# Tuning a nanobody against ribosomal protein bS18

The starting design is a 125-residue nanobody modelled against the small ribosomal subunit protein bS18 from Desulfomicrobiaceae. Every structure and effect here comes from a computer model's view of the interface, not from measurement.

Target sequence: MSQPKRKFTPRKKFCRFCDNPELPLNYKNPDVLADFITERGKIIASRVTGTCAKHQRALTREIKRARQMALLYYTATHSTDVLKKSKI

Starting nanobody: QVQLVESGGGLVQAGGSLRLSCAASGRTSLIMKIGWFRQAPGKEREFVAAISWISGRTYYADSVKGRFTISRDNAKNTVYLQMNSLKPEDTAVYYCAADLNGSSTRDFEINMNYWGQGTQVTVSS

Numbering is sequential along each chain, not an antibody scheme, and residues belong to the nanobody unless marked as the target's.

In CDR1, Arg27 forms a salt bridge with target Asp19, Ser29 and Ile31 make backbone hydrogen bonds to target Arg16, and Leu30 rests against both target residues. Met32 lies against target Asp35 and Phe36, while Lys33 pairs with that aspartate. In CDR2, Ser52 hydrogen-bonds to the same aspartate, Ile54 meets target Arg16, Phe36 and Ile44, and Arg57 bonds to the target backbone.

Each mutant is built on the best design so far, called the template.

## 1. Positions 31, 54, 55 and 58

With tyrosine in place of Ile31, glutamine in place of Ile54, leucine in place of Ser55 and histidine in place of Thr58, predicted binding ends up far worse. The model finds no reliable placement. Polar glutamine may suit the surface under Ile54 poorly, but the four effects cannot be separated.

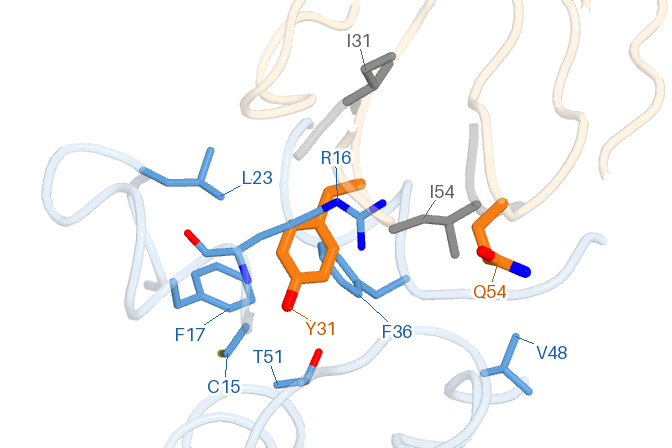
Gln54 and Tyr31 overlaid on the template pose near target Arg16 and Phe36, with old side chains gray, new ones orange and target residues blue. Throughout, dashed lines are the polar contacts of just the one model drawn; the description keeps to bonds found in a majority of the models.

## 2. Position 55

Introduced into the template, asparagine in place of Ser55 produces a predicted gain in binding. Serine only grazes the target, whereas asparagine hydrogen-bonds to the backbone of target Ala34 and Ile37 and leans on target Asp35. The amide's reach apparently outweighs two losses: Ile54 leaves target Ile44 while gaining target Asp35, and Arg57 releases target Ile37. This mutant becomes the template.

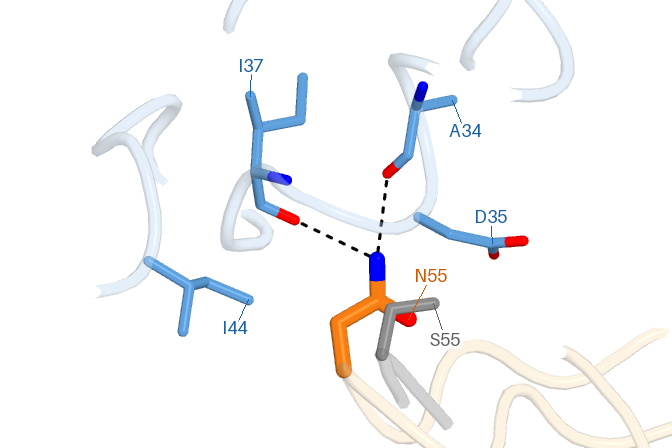
Asparagine in place of Ser55, beside target Ala34, Asp35 and Ile37.

## 3. Positions 27, 30, 52 and 104

With lysine in place of Arg27, phenylalanine in place of Leu30, leucine in place of Ser52 and arginine in place of Ser104, the modelled association seems to deteriorate sharply. No dependable pose emerges. One possible cause is that leucine lacks the hydroxyl Ser52 offers target Asp35.

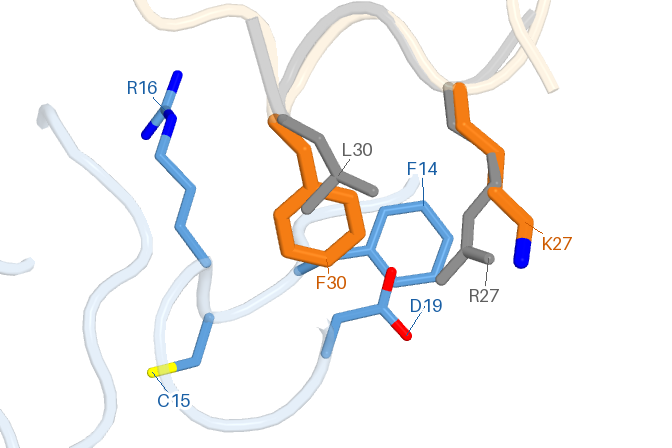
Phe30 and Lys27 overlaid on the template pose near target Phe14, Arg16 and Asp19.

## 4. Positions 27, 32, 54 and 101

Predicted affinity with tyrosine in place of both Arg27 and Met32, methionine in place of Ile54 and threonine in place of Asn101 turns out much lower. The docking becomes uncertain. Position 27 loses the charge that pairs with target Asp19, and a rigid ring may not fit where Met32 nestles among target Leu23, Val32, Asp35 and Phe36.

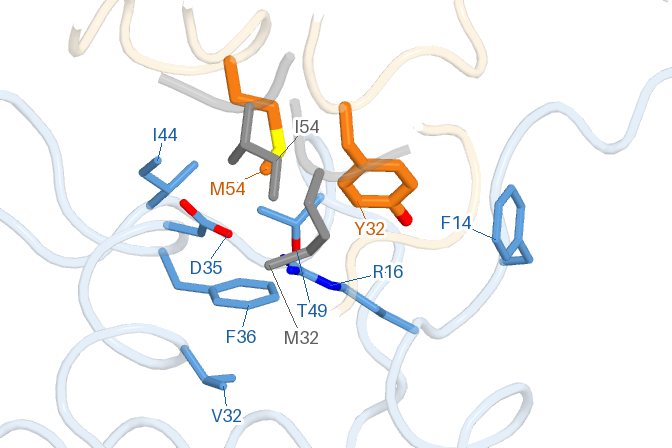
Tyr32 and Met54 with target Arg16, Val32, Asp35 and Phe36.

## 5. Positions 29 and 101

Binding is evaluated for tyrosine in place of Ser29 and lysine in place of Asn101, which together are predicted to help. Tyr29 keeps the backbone bond to target Arg16, lies against target Phe14 and Asp19, and hydrogen-bonds to that aspartate. Lys101 gives up a hydrogen bond to target Asn20 for only glancing contacts. Tyrosine therefore looks the likelier contributor, though it is not tested alone. Both mutations enter the template.

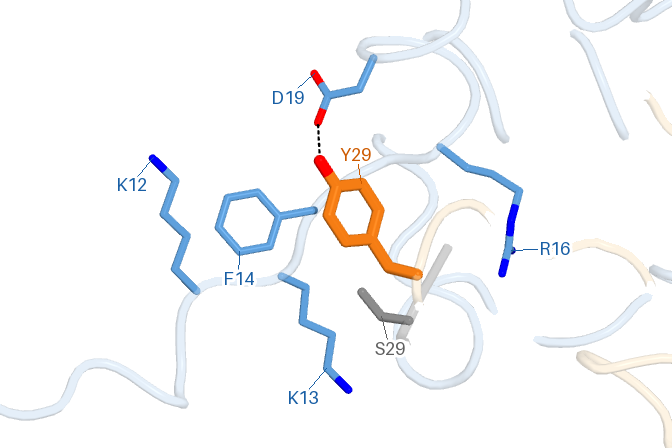
Tyrosine in place of Ser29, beside target Phe14, Arg16 and Asp19.

## 6. Position 59

According to the model, glutamine in place of Tyr59 likely has little effect on binding. Neither side chain holds a lasting contact with the target. Arg57 regains its bond to the backbone of target Ile37 without evident benefit, and the template keeps tyrosine.

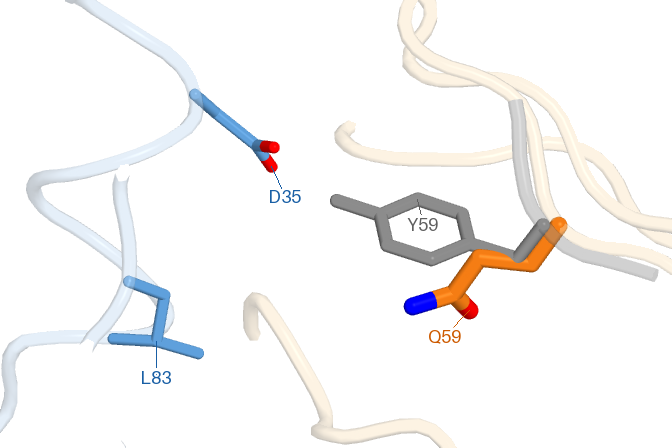
Glutamine in place of Tyr59, with target Asp35 and Leu83.

## 7. Position 55

As for serine in place of Asn55, the nanobody ends up with far worse predicted binding. It has no convincing pose, perhaps because serine is too short to reproduce asparagine's bonds to the backbone of target Ala34, Asp35 and Ile37. The starting design docks with serine, however, so the contacts do not fully explain the size of the loss.

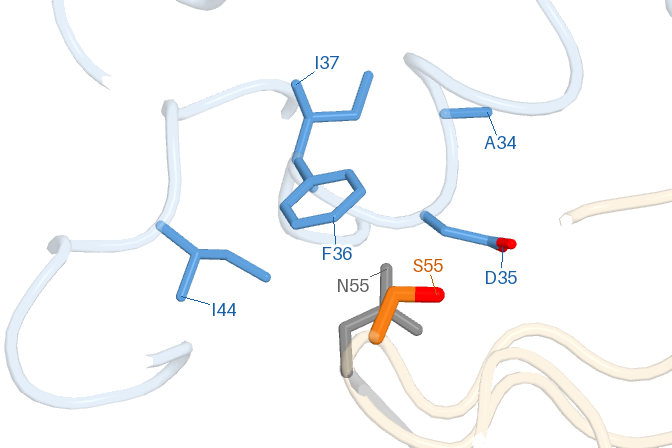
Serine in place of Asn55, with target Ala34, Asp35 and Ile37.

## 8. Position 54

Introduced into the template, tyrosine in place of Ile54 produces a large loss in computed binding. Isoleucine fits against target Arg16, Asp35 and Phe36, while the mutant cannot be placed with confidence. The site may lack room for a large aromatic ring.

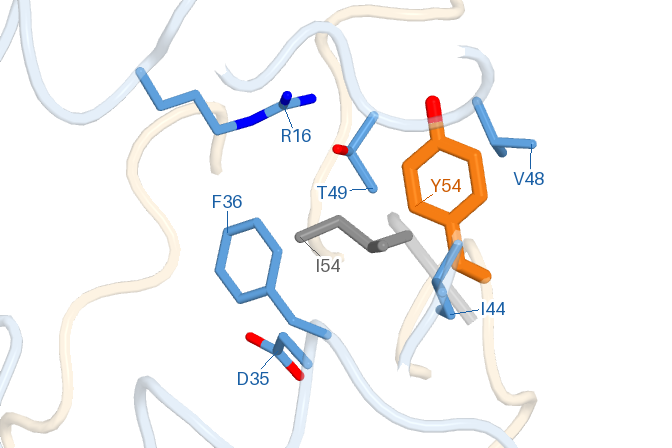
Tyrosine in place of Ile54, with target Arg16, Asp35 and Phe36.

## 9. Positions 27, 54, 58 and 104

With methionine in place of Arg27, arginine in place of Ile54, phenylalanine in place of Thr58 and asparagine in place of Ser104, the predicted association seems to weaken greatly. The pose is unresolved. Plausibly, methionine forfeits the salt bridge to target Asp19 while Arg54 brings a like charge near target Arg16.

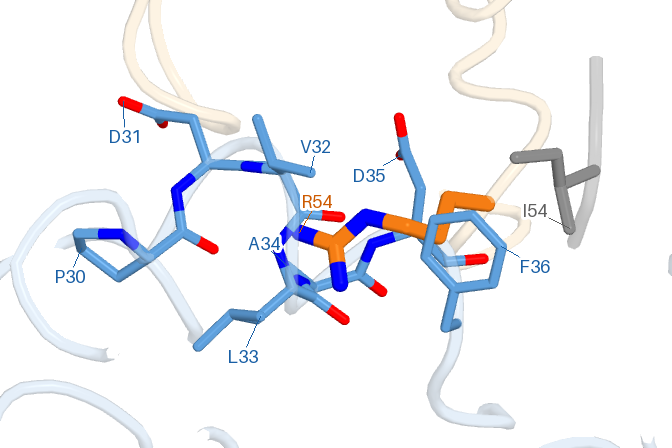
Arginine in place of Ile54, overlaid on the template pose near target Asp35 and Phe36.

## 10. Position 30

Computed affinity with glutamine in place of Leu30 turns out lower. Leucine sits against target Arg16 and Asp19, which glutamine merely brushes. Arg27 also loses its salt bridge, and Tyr29 its hydrogen bond, to target Asp19. This suggests that nonpolar leucine helps hold its neighbours' polar contacts in position.

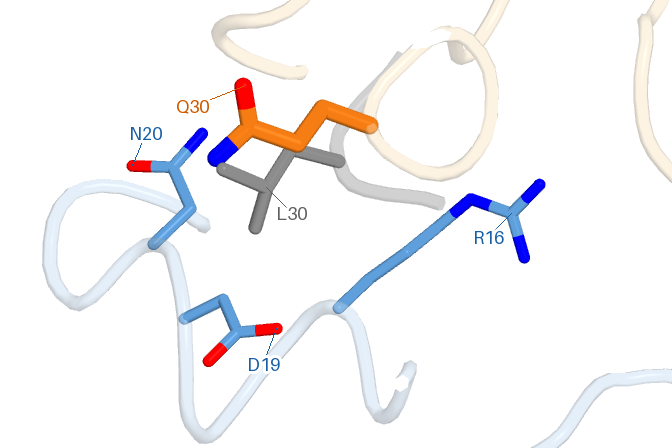
Glutamine in place of Leu30, with target Arg16, Asp19 and Asn20.

## 11. Position 33

Binding is evaluated for glutamate in place of Lys33, which is predicted to hurt severely. Lysine forms a salt bridge with target Asp35, and the mutant has no trustworthy pose. Reversing the charge probably turns attraction into repulsion.

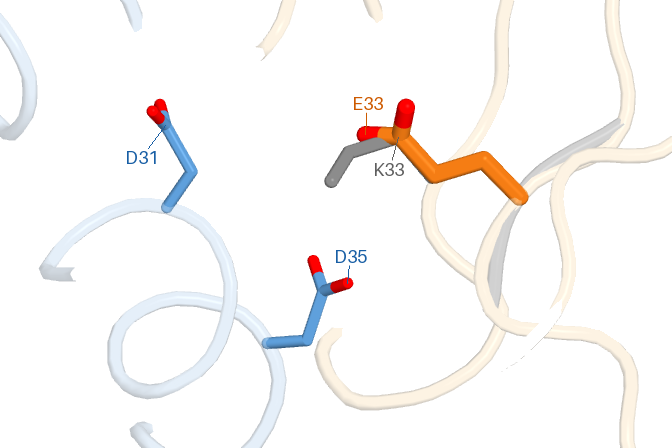
Glutamate in place of Lys33, overlaid on the template pose near target Asp31 and Asp35.

## 12. Position 31

From what the model says, tyrosine in place of Ile31 likely diminishes binding greatly. No clear docking survives. Ile31 bonds to target Arg16 through backbone, which tyrosine could also do, so the contacts do not explain the result. Isoleucine may instead support the loop's shape.

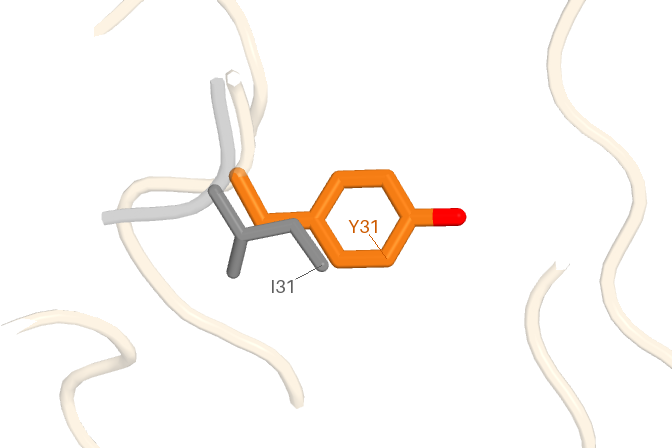
Tyrosine in place of Ile31, with no target residue near enough to draw.

## 13. Positions 29, 30, 54 and 104

With glycine in place of Tyr29, isoleucine in place of Leu30, proline in place of Ile54 and lysine in place of Ser104, predicted binding ends up worse. Glycine loses tyrosine's packing and hydrogen bonds, and Ile30 meets target Asp19 and Asn20 but leaves target Arg16. Compact Pro54 keeps isoleucine's partners. New contacts, Lys104 with target Asp31 and Trp53 with target Arg16, apparently fail to offset the CDR1 losses.

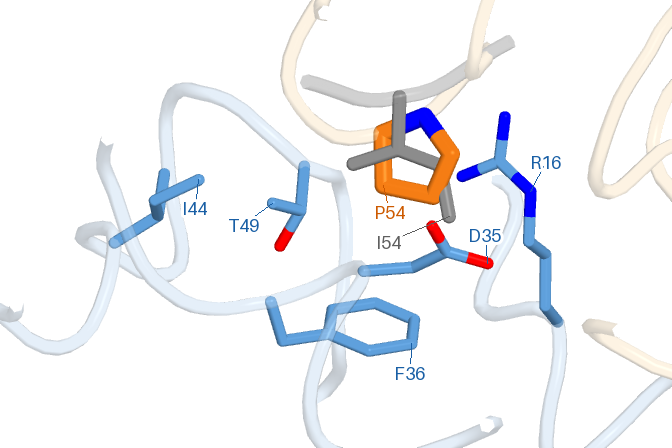
Proline in place of Ile54, with target Arg16, Asp35 and Phe36.

## 14. Positions 100, 105, 107 and 108

Introduced together, valine in place of Leu100, arginine in place of Thr105, phenylalanine in place of Asp107 and lysine in place of Phe108 produce a gain in modelled binding. Threonine only skims target Asp31, whereas Arg105 lies against target Asp31 and Leu83 and forms a salt bridge with target Asp81. Lys101 gains another with target Glu22.

Val100 keeps the backbone bond to target Asn20, and positions 107 and 108 have no persistent contact before or after. The new charge pairs are a plausible explanation, although no mutation is isolated. All four join the template.

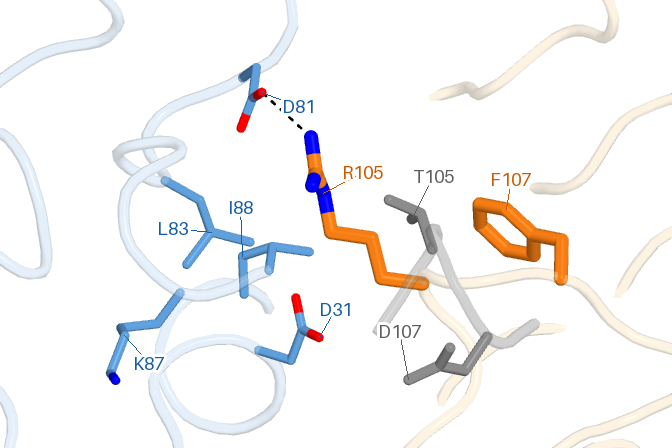
Arg105 and Phe107 with target Asp31, Asp81 and Leu83.

## 15. Positions 27, 29, 31 and 57

With histidine in place of Arg27, asparagine in place of Tyr29 and glutamine in place of both Ile31 and Arg57, the computed association seems to deteriorate markedly. The model settles on no firm pose. The mutations may disturb both CDR1's hold on target Phe14, Arg16 and Asp19 and Arg57's bonds to the backbone of target Ala34 and Thr80.

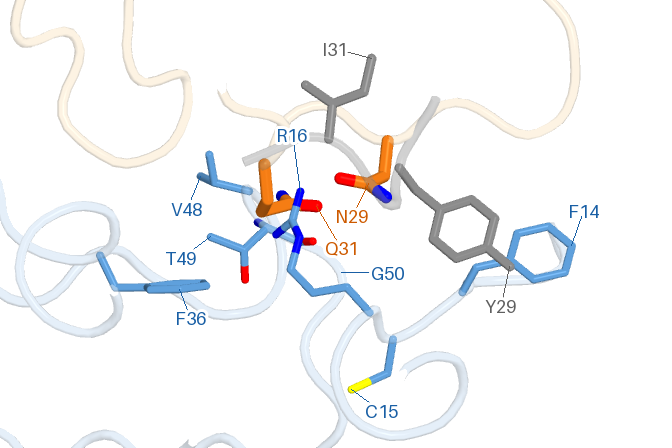
Asn29 and Gln31 overlaid on the template pose near target Phe14 and Arg16.

## 16. Positions 29 and 105

Predicted affinity with phenylalanine in place of Tyr29 and valine in place of Arg105 turns out far lower. Phenylalanine still touches target Phe14 and Asp19 but has no hydroxyl to bond to the aspartate. Valine retains target Asp31 but loses target Leu83 and the salt bridge to target Asp81. Ile31's backbone bond to target Arg16 also disappears. Packing alone seems insufficient, though either mutation could dominate.

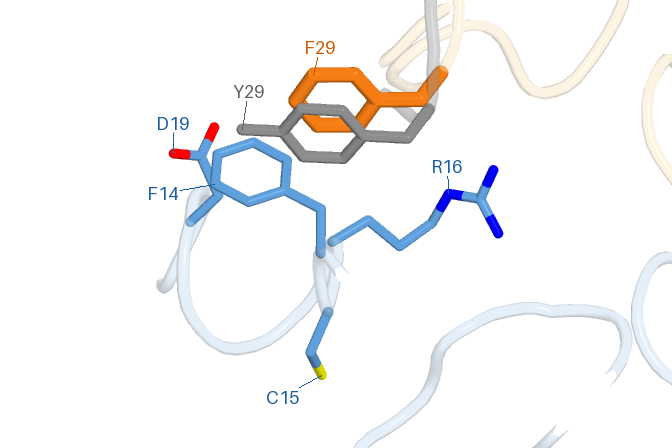
Phenylalanine in place of Tyr29, with target Phe14, Arg16 and Asp19.

## The resulting design

The best design is mutant 14, which carries Tyr29, Asn55, Val100, Lys101, Arg105, Phe107 and Lys108. It is predicted to bind far better than the starting nanobody, with moderate confidence in the modelled interface.

Final sequence: QVQLVESGGGLVQAGGSLRLSCAASGRTYLIMKIGWFRQAPGKEREFVAAISWINGRTYYADSVKGRFTISRDNAKNTVYLQMNSLKPEDTAVYYCAADVKGSSRRFKEINMNYWGQGTQVTVSS

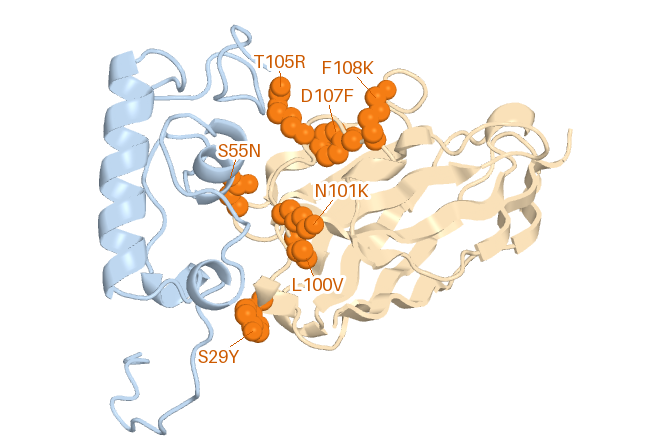
The final complex, with the target pale blue, the nanobody pale orange and side chains that differ from the start as orange spheres.

## What this target wants

The predictions favor positive charges facing the target's acidic residues: Arg27 at target Asp19, Lys33 at target Asp35, Lys101 at target Glu22 and Arg105 at target Asp81. Of these, only Lys33 is tested alone.

They also favor side chains that both pack and hydrogen-bond, namely asparagine at 55 along target Ala34 to Ile37 and, less directly shown, tyrosine at 29 beside target Phe14 and Asp19. Around target Arg16 and Phe36, they support keeping the medium-sized nonpolar residues Leu30, Ile31, Ile54 and probably Met32. Ser52 and Arg57 supply further hydrogen bonds.

The predictions argue against tyrosine at 31 or 54, glutamine at 30, a negative charge at 33 and a return to serine at 55. They also disfavor removing the polar tips of Tyr29 and Arg105 together.